Biochemist: Which surface does this nanobody cover on its target, the DUF1508 domain-containing protein from Porticoccus?

The target sequence: MSSSYELHKDNEGAFNFSLKTEDGETILVSKPYFSKGSAINDISELQHICNYENNYQRNVSDGNEHYFELQTPRRKIIGTSPMFSSAESMENAIGLAKSVGTTKVINTH

The starting nanobody: QLQLVESGGGLVQAGGSMRLSCAASRNIWLYTVGWHRQAPGKQRELVAKIFLRFPDYADSVKGRFTISRDNTKNTVYLQMNSLKVEDTAVYYCAATYPVFTETYWGQGTQVTVSS

In silico complex, binder last:
């Protein structure tokens, strides 16, 4: 399996996507969208902006866990990572997002 | 397996306030966590939910209820203000991972609003 965007409709009709590794590990998850088209448009934008270091905001939670947010150039958050126990693990996930975020594979569920 | 435990329910007079807590047994950062309620003879209905920093509310509670989260405690709160008798229900915490449809439910906590 290659890396992919996984697009799901929830029980209330909202859409979310995630970017996943070929092993199924979640790299980032989107905000909810009211329409499928809006989600697909943001996947397309993510594919174009994921390679730029300046679009990644690094965060540390109050619980001393690390996560990143991927932002558009206009600072709109379009992807949020899981929590990582170390900055190194978070940086590895950012590197992975840069390399596989350009994937053209989109699975709709 | 994720476990959810609600607390904070009880008896309150109309116009009063109450805060419910939903404590999760593990990290719920990427889960959508929400409150549902079920009054006697009625269907269970969504009250409020939160995903990351994005809350959403049922029309009947907008402006009166506030959902929030404390990720260091794996806990989600529902602050209920200006309570009405029609808010009387069993309140359930629910958590769903965004990409999967599986939902975990708490046991519920009773909220009774008296006039």
């Amino acid at each position: 399996m290659s890396s992919s965007y996984e697009l799901h409709k929830d029980n209330e009709g909202a859409f979310n996507f995630s970017l996943k590794t070929e092993d199924g590990e979640t790299i980032l998850v989107s905000k909810p969208y009211f329409s499928k088209g809006s989600a697909i448009n943001d996947i397309s934008e993510l594919q174009h902006i994921c390679n730029y270091e300046n679009n990644y905001q690094r965060n540390v939670s109050d619980g001393n866990e690390h996560y990143f947010e991927l932002q558009t150039p206009r600072r709109k958050i379009i992807g949020t990572s899981p929590m990582f126990s170390s900055a190194e693990s978070m940086e590895n996930a950012i590197g992975l997002a840069k390399s596989v975020g350009t994937t053209k594979v989109i699975n709709t569920h | 397996q994720l476990q959810l435990v609600e607390s904070g329910g009880g008896l309150v007079q109309a116009g009063g306030s109450m805060r419910l807590s939903c404590a999760a047994s593990r990290n719920i950062w990427l889960y959508t966590v929400g409150w549902h309620r079920q009054a006697p003879g009625k269907q269970r209905e969504l009250v409020a939910k939160i995903f990351l920093r994005f809350p959403d509310y049922a029309d009947s509670v907008k402006g009166r209820f506030t959902i929030s989260r404390d990720n260091t405690k794996n806990t989600v709160y529902l602050q209920m203000n200006s309570l009405k008798v029609e808010d009387t229900a069993v309140y359930y915490c629910a958590a769903t991972y965004p990409v999967f449809t599986e939902t975990y439910w708490g046991q519920g906590t009773q909220v009774t609003v008296s006039s």

Structural biologist: The site spans several strands and their neighbouring loops. Every structure here, like every gain, loss or tie, is computed rather than measured. Numbering runs sequentially along each chain, without an antibody scheme, and each candidate is compared with the parent, the best design so far.

Biochemist: Does phenylalanine 54 to tyrosine, in the nanobody's CDR2, make a stronger binder?

Structural biologist: Yes, it is predicted to be far stronger, and it becomes the parent. Tyr54 rests against the target's Lys31 and Pro32. The starting design cannot be placed reliably, so what the added hydroxyl contributes is unclear.

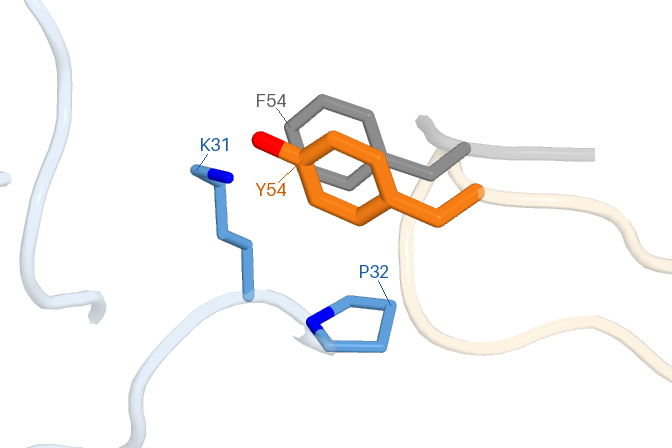
Phenylalanine 54 to tyrosine, with the old side chain gray, the new one orange, and target Lys31 and Pro32 blue. Only one of the repeated predictions is pictured each time, with dashes for its possible hydrogen bonds; the description keeps to bonds found in a majority of the models.

Biochemist: Is phenylalanine 51 to tryptophan, also in CDR2, favourable?

Structural biologist: No, it is modelled as highly unfavourable. Phe51 touches the target's Val29 and Pro32, whereas this candidate has no dependable binding orientation. The larger ring may not fit.

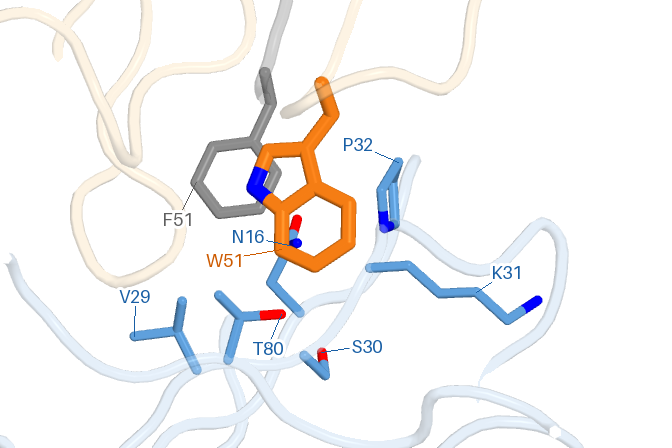
Phenylalanine 51 to tryptophan, with target Val29 and Pro32.

Biochemist: Does asparagine 27 to leucine, in CDR1, strengthen or weaken binding?

Structural biologist: Neither; predicted binding stays about the same, and the parent remains. A hydrogen bond to the target's Glu65 gives way to nonpolar contact with its Met83, apparently an even trade.

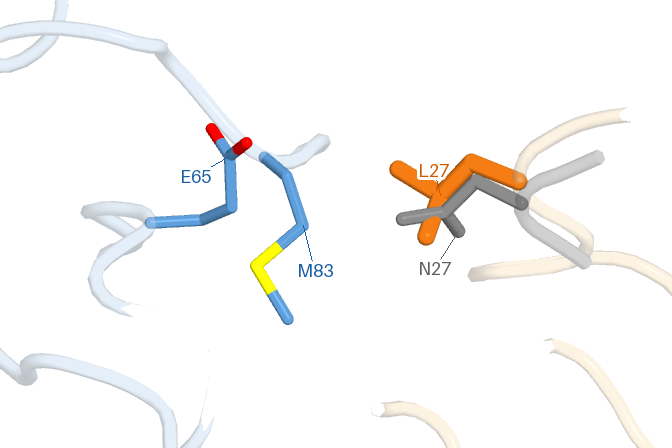
Asparagine 27 to leucine, with target Glu65 and Met83.

Biochemist: What is the impact of leucine 52 to valine in CDR2, with valine 99 to leucine in CDR3?

Structural biologist: Computed binding strength decreases. The shorter Val52 loses the target's Thr80, while Leu99 keeps target Lys20 and adds Glu6. Elsewhere, the binder gains contact with target Ser30 and Lys31, but its Asn27 and Lys49 lose target Glu65 and Glu12, respectively. Either replacement could be responsible.

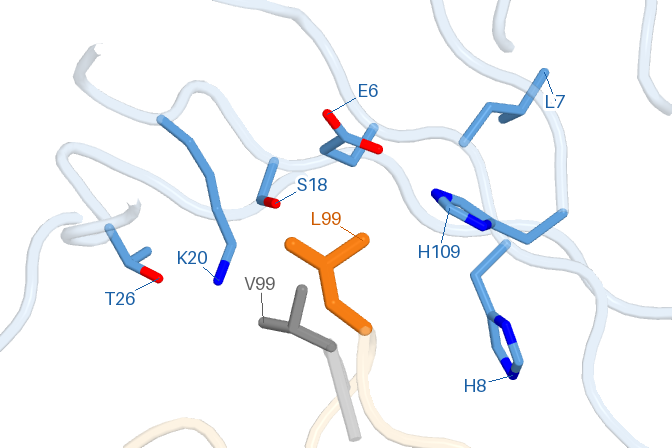
Valine 99 to leucine, with target Glu6 and Lys20.

Biochemist: Do leucine 30 to tyrosine, in CDR1, and leucine 52 to histidine give a stronger binder?

Structural biologist: No, a far weaker one is predicted, with no reliable placement. In the parent, Leu30 meets the target's Val29 and Pro82, and Leu52 its Thr80. Bulkier, more polar rings may suit that largely nonpolar patch poorly.

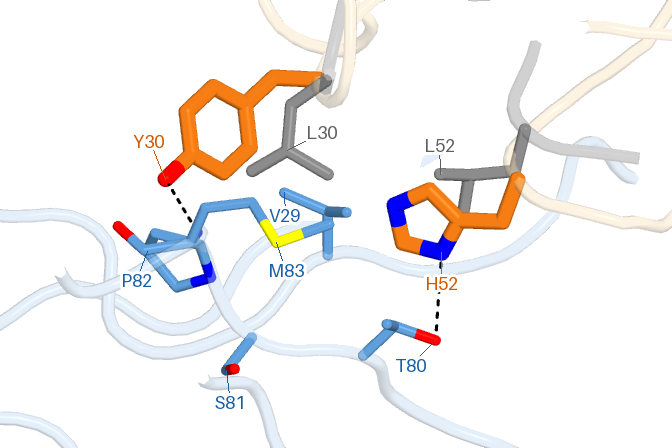
Leucine 30 to tyrosine and leucine 52 to histidine, with target Val29, Thr80 and Pro82.

Biochemist: Is tryptophan 29 to phenylalanine, in CDR1, a favourable replacement?

Structural biologist: No, the prediction is unfavourable. Trp29 lies against the target's Tyr67, Thr80, Pro82 and Met83, and hydrogen-bonds to its Ser81 backbone. Phenylalanine, smaller and without a ring nitrogen, loses that bond and the Pro82 contact.

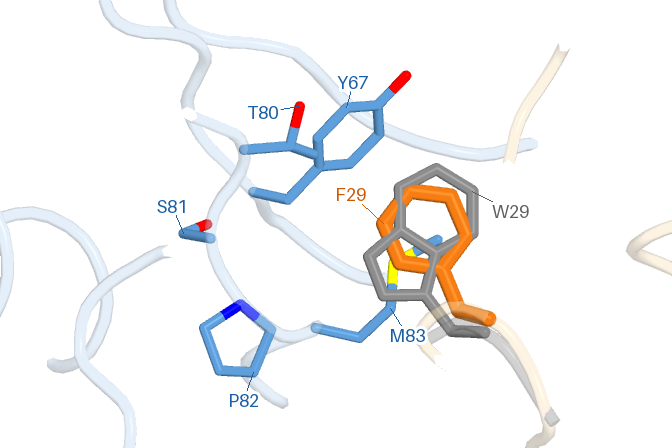
Tryptophan 29 to phenylalanine, with target Tyr67, Ser81 and Pro82.

Biochemist: Do proline 98 to phenylalanine and valine 99 to glutamine, both in CDR3, strengthen or weaken binding?

Structural biologist: They are predicted to strengthen it greatly, and both join Tyr54 in the new parent. Where proline touches only the target's Val29, the broad ring also covers Asn16, Phe17 and Ser18. Gln99 gives up valine's contact with target Lys20, but touches His8 and hydrogen-bonds to Asn16, Ser18 and the Glu6 backbone. An amide, both donor and acceptor, plausibly suits these polar strand residues, though neither replacement can take sole credit.

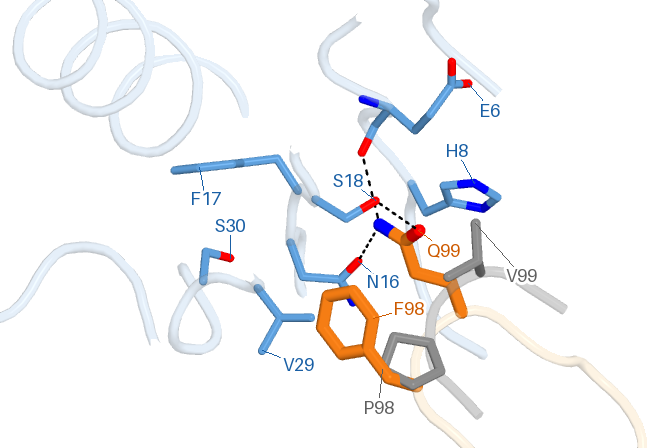
Proline 98 to phenylalanine and valine 99 to glutamine, with target Glu6, Asn16 and Ser18.

Biochemist: What happens with phenylalanine 51 to tyrosine and phenylalanine 98 back to proline?

Structural biologist: Predicted binding strength falls sharply. Tyr51 exchanges the target's Val29 for Lys31, Pro32 and a hydrogen bond to the Ser30 backbone. Pro98 only grazes target Asn16 and Val29, so the pair leaves Val29 less covered, which may matter.

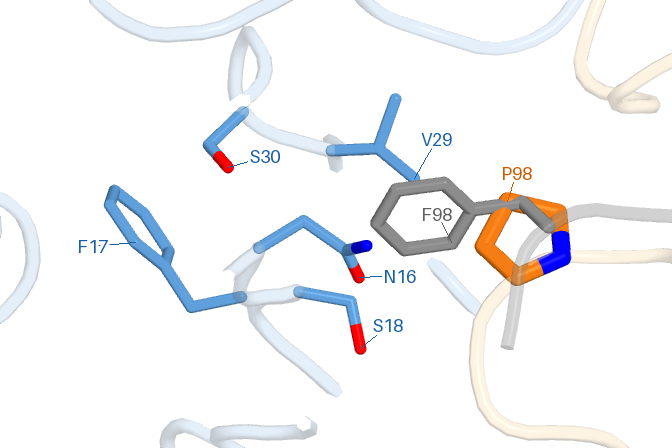
Phenylalanine 98 to proline, with target Asn16 and Val29.

Biochemist: Is the candidate with leucine 30 to isoleucine and glutamine 99 to tyrosine stronger?

Structural biologist: No, it is expected to be much weaker. Ile30 keeps the target's Pro82 but loses Val29. Tyr99 retains target His8 and the Asn16 hydrogen bond, but not the bonds to Glu6 and Ser18. New contacts elsewhere, with target Met83 and Gly63, apparently cannot compensate.

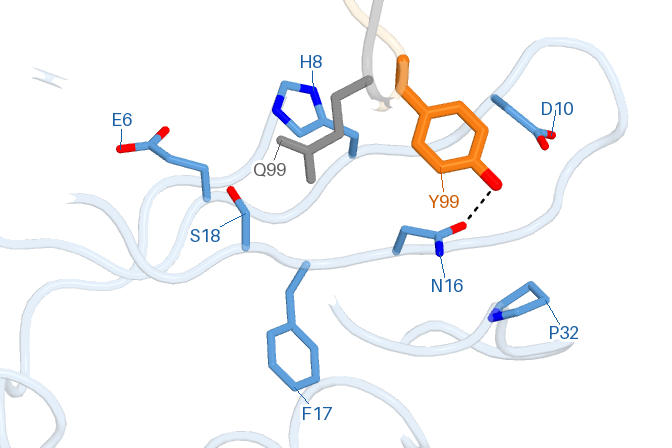
Glutamine 99 to tyrosine, with target Glu6, His8, Asn16 and Ser18.

Biochemist: Are arginine 53 to histidine, in CDR2, and glutamine 99 to threonine favourable together?

Structural biologist: No, they are computed to be unfavourable. His53 loses arginine's salt bridge to the target's Glu69, and the short Thr99 keeps only target His8. Despite some gains elsewhere, the binder's Lys49 loses its salt bridge to target Asp10, and Phe98 packs less extensively.

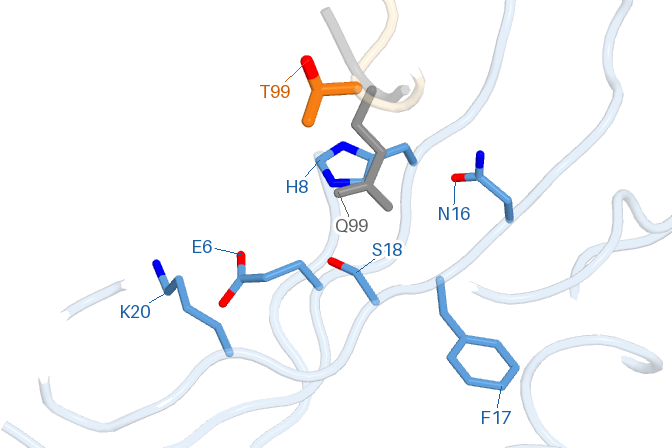
Glutamine 99 to threonine, with target His8, Asn16 and Ser18.

Biochemist: Do phenylalanine 51 to isoleucine and glutamine 99 to serine strengthen or weaken binding?

Structural biologist: They are predicted to weaken it severely. Ile51 touches the target's Pro32 instead of Val29. Ser99 merely brushes target His8 and seems too short to make glutamine's hydrogen bonds.

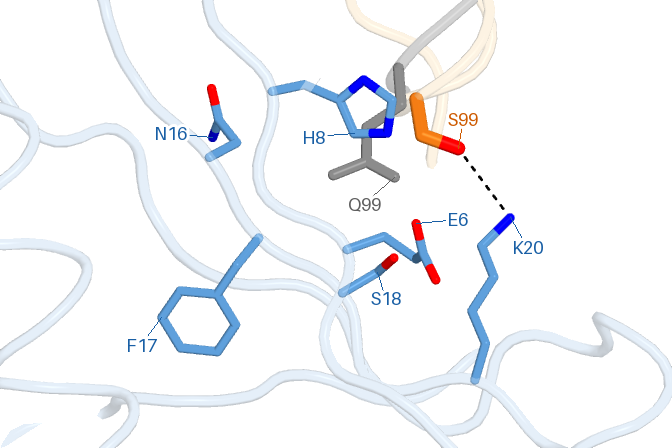
Glutamine 99 to serine, with target Glu6, His8 and Ser18.

Biochemist: How do tyrosine 54 to tryptophan and phenylalanine 98 to isoleucine affect binding?

Structural biologist: Modelled binding strength is essentially unaffected, so the parent stays. Ile98 keeps the target's Asn16 and Val29 but loses Phe17 and Ser18. Trp54 retains target Lys31 and Pro32 and reaches Ile77, as does the binder's Arg53. Gains and losses may cancel.

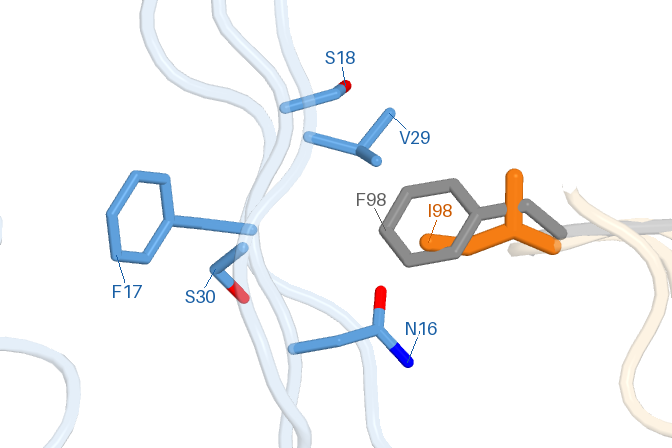
Phenylalanine 98 to isoleucine, with target Asn16, Phe17, Ser18 and Val29.

Biochemist: Does tryptophan 29 to tyrosine make a stronger binder?

Structural biologist: No, it is predicted to be weaker. Tyr29 keeps the hydrogen bond to the target's Ser81 and contact with Pro82 and Met83, but loses Tyr67 and Thr80. Neither smaller aromatic ring seems able to span the patch that tryptophan covers.

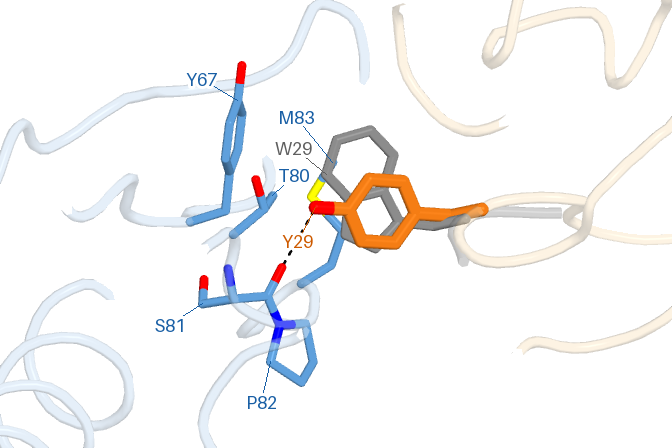
Tryptophan 29 to tyrosine, with target Tyr67, Thr80 and Ser81.

Biochemist: Is leucine 52 to valine favourable on its own?

Structural biologist: No, it is modelled as very unfavourable. Val52 scarcely reaches the target's Thr80, and the salt bridge from binder Lys49 to target Asp10 disappears. Both side chains are hydrophobic, so leucine's reach probably matters.

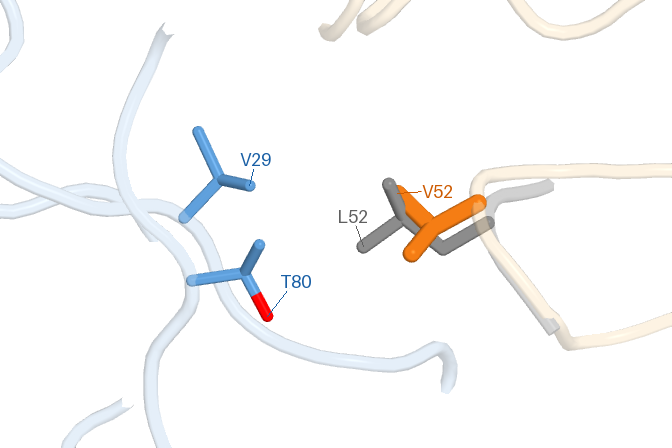
Leucine 52 to valine, with target Val29 and Thr80.

Biochemist: Which way does binding go with tryptophan 29 to valine and phenylalanine 98 to threonine?

Structural biologist: It is predicted to weaken greatly, and no trustworthy arrangement of the complex emerges. Small branched residues presumably cannot replace both rings, one around the target's Pro82 and the other around its Phe17.

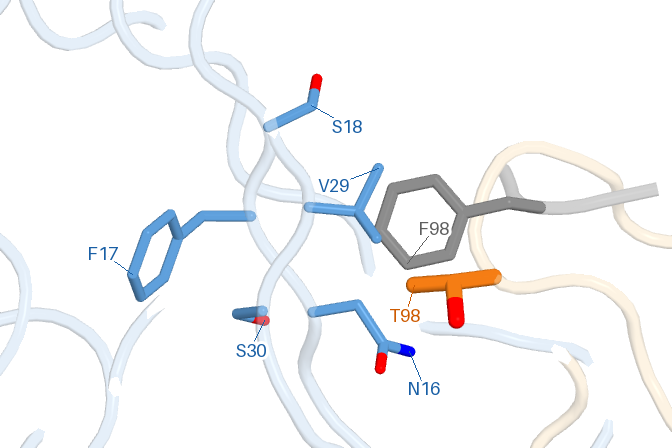
Phenylalanine 98 to threonine, with target Phe17 and Val29.

Biochemist: What is the effect of tryptophan 29 to leucine with phenylalanine 98 to histidine?

Structural biologist: Computed binding strength drops steeply. Leu29 keeps only the target's Tyr67 and Met83, and His98 only its Asn16 and Val29. Both contact patches shrink, although the binder's Asn27 picks up target Met83.

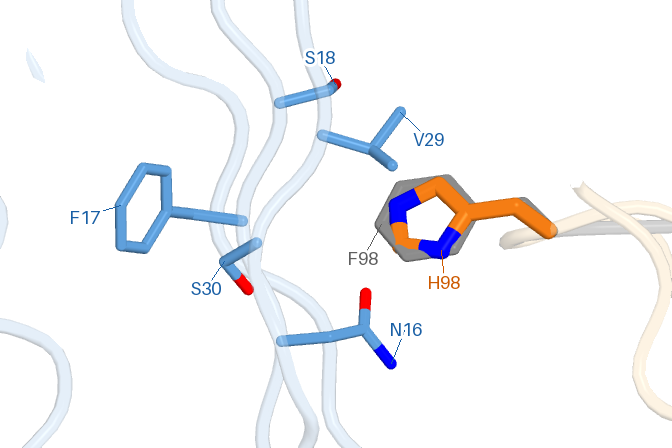
Phenylalanine 98 to histidine, with target Asn16 and Val29.

Biochemist: Does phenylalanine 98 to leucine alone give a stronger binder?

Structural biologist: No, a far weaker one is expected. Leu98 holds only the target's Val29. Neighbouring Gln99 gains contact with target Asp10 but loses its hydrogen bonds to Glu6 and Ser18, suggesting that the ring also helps position the glutamine.

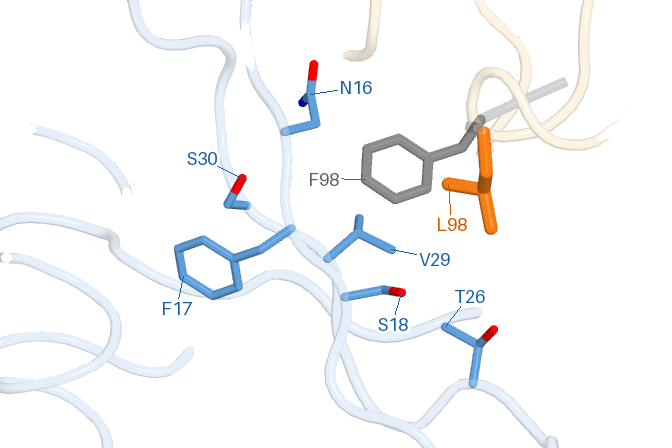
Phenylalanine 98 to leucine, with target Ser18 and Val29.

Biochemist: Is arginine 53 to valine favourable?

Structural biologist: No, it is predicted to be unfavourable. Short, uncharged valine forfeits the salt bridge to the target's Glu69 and makes no lasting contact in its place.

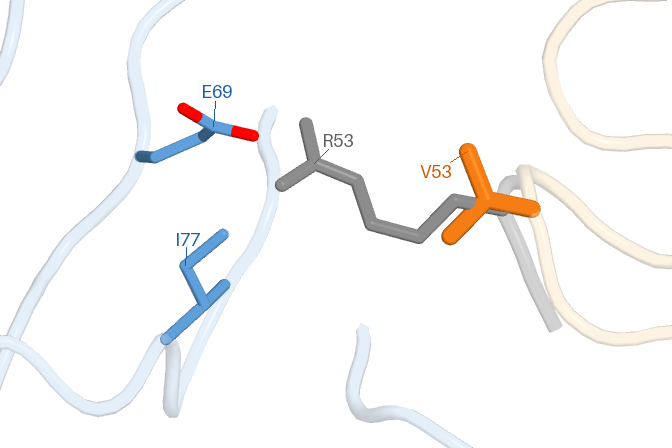
Arginine 53 to valine, with target Glu69 and Ile77.

Biochemist: Does tyrosine 54 to lysine strengthen or weaken binding?

Structural biologist: It is predicted to weaken it greatly. Lys54 loses the target's Pro32 and only skims its Lys31, where a positive charge is probably less welcome than a ring. Binder Arg53 gains a hydrogen bond to target Tyr67, but binder Lys49 loses target Asp10, and binder Asp56 approaches the target's like-charged Glu12.

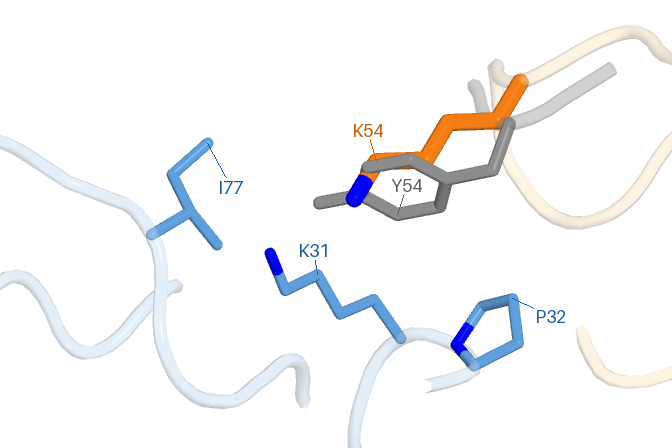
Tyrosine 54 to lysine, with target Lys31 and Pro32.

Biochemist: Which candidate ranks best overall?

Structural biologist: The one carrying phenylalanine 54 to tyrosine, proline 98 to phenylalanine and valine 99 to glutamine. Its predicted binding is far better than the starting design's, and its interface is modelled with confidence.

Its sequence: QLQLVESGGGLVQAGGSMRLSCAASRNIWLYTVGWHRQAPGKQRELVAKIFLRYPDYADSVKGRFTISRDNTKNTVYLQMNSLKVEDTAVYYCAATYFQFTETYWGQGTQVTVSS

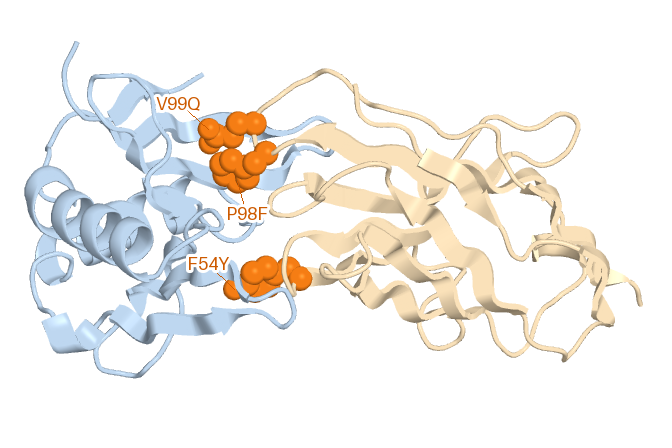
The final complex, with the target pale blue, the binder pale orange and side chains that differ from the start as orange spheres.

Biochemist: What does this target want from a binder?

Structural biologist: The predictions favour tryptophan at binder position 29, spanning the target's Tyr67 and Thr80 through Met83, and phenylalanine at 98, covering its Asn16 through Ser18 and Val29. They also favour hydrogen-bonding glutamine at 99 and leucine at 30, though neither position is varied alone.

In CDR2, they favour phenylalanine at 51, leucine at 52 reaching target Thr80, arginine at 53 pairing with target Glu69, and tyrosine at 54 against target Lys31 and Pro32. Binder position 27 tolerates leucine, and tryptophan at 54 with isoleucine at 98 is tolerated as a pair.

Otherwise, the predictions argue against smaller side chains at 29, 52 and 98, tryptophan at 51, removing the charge at 53, or placing lysine at 54.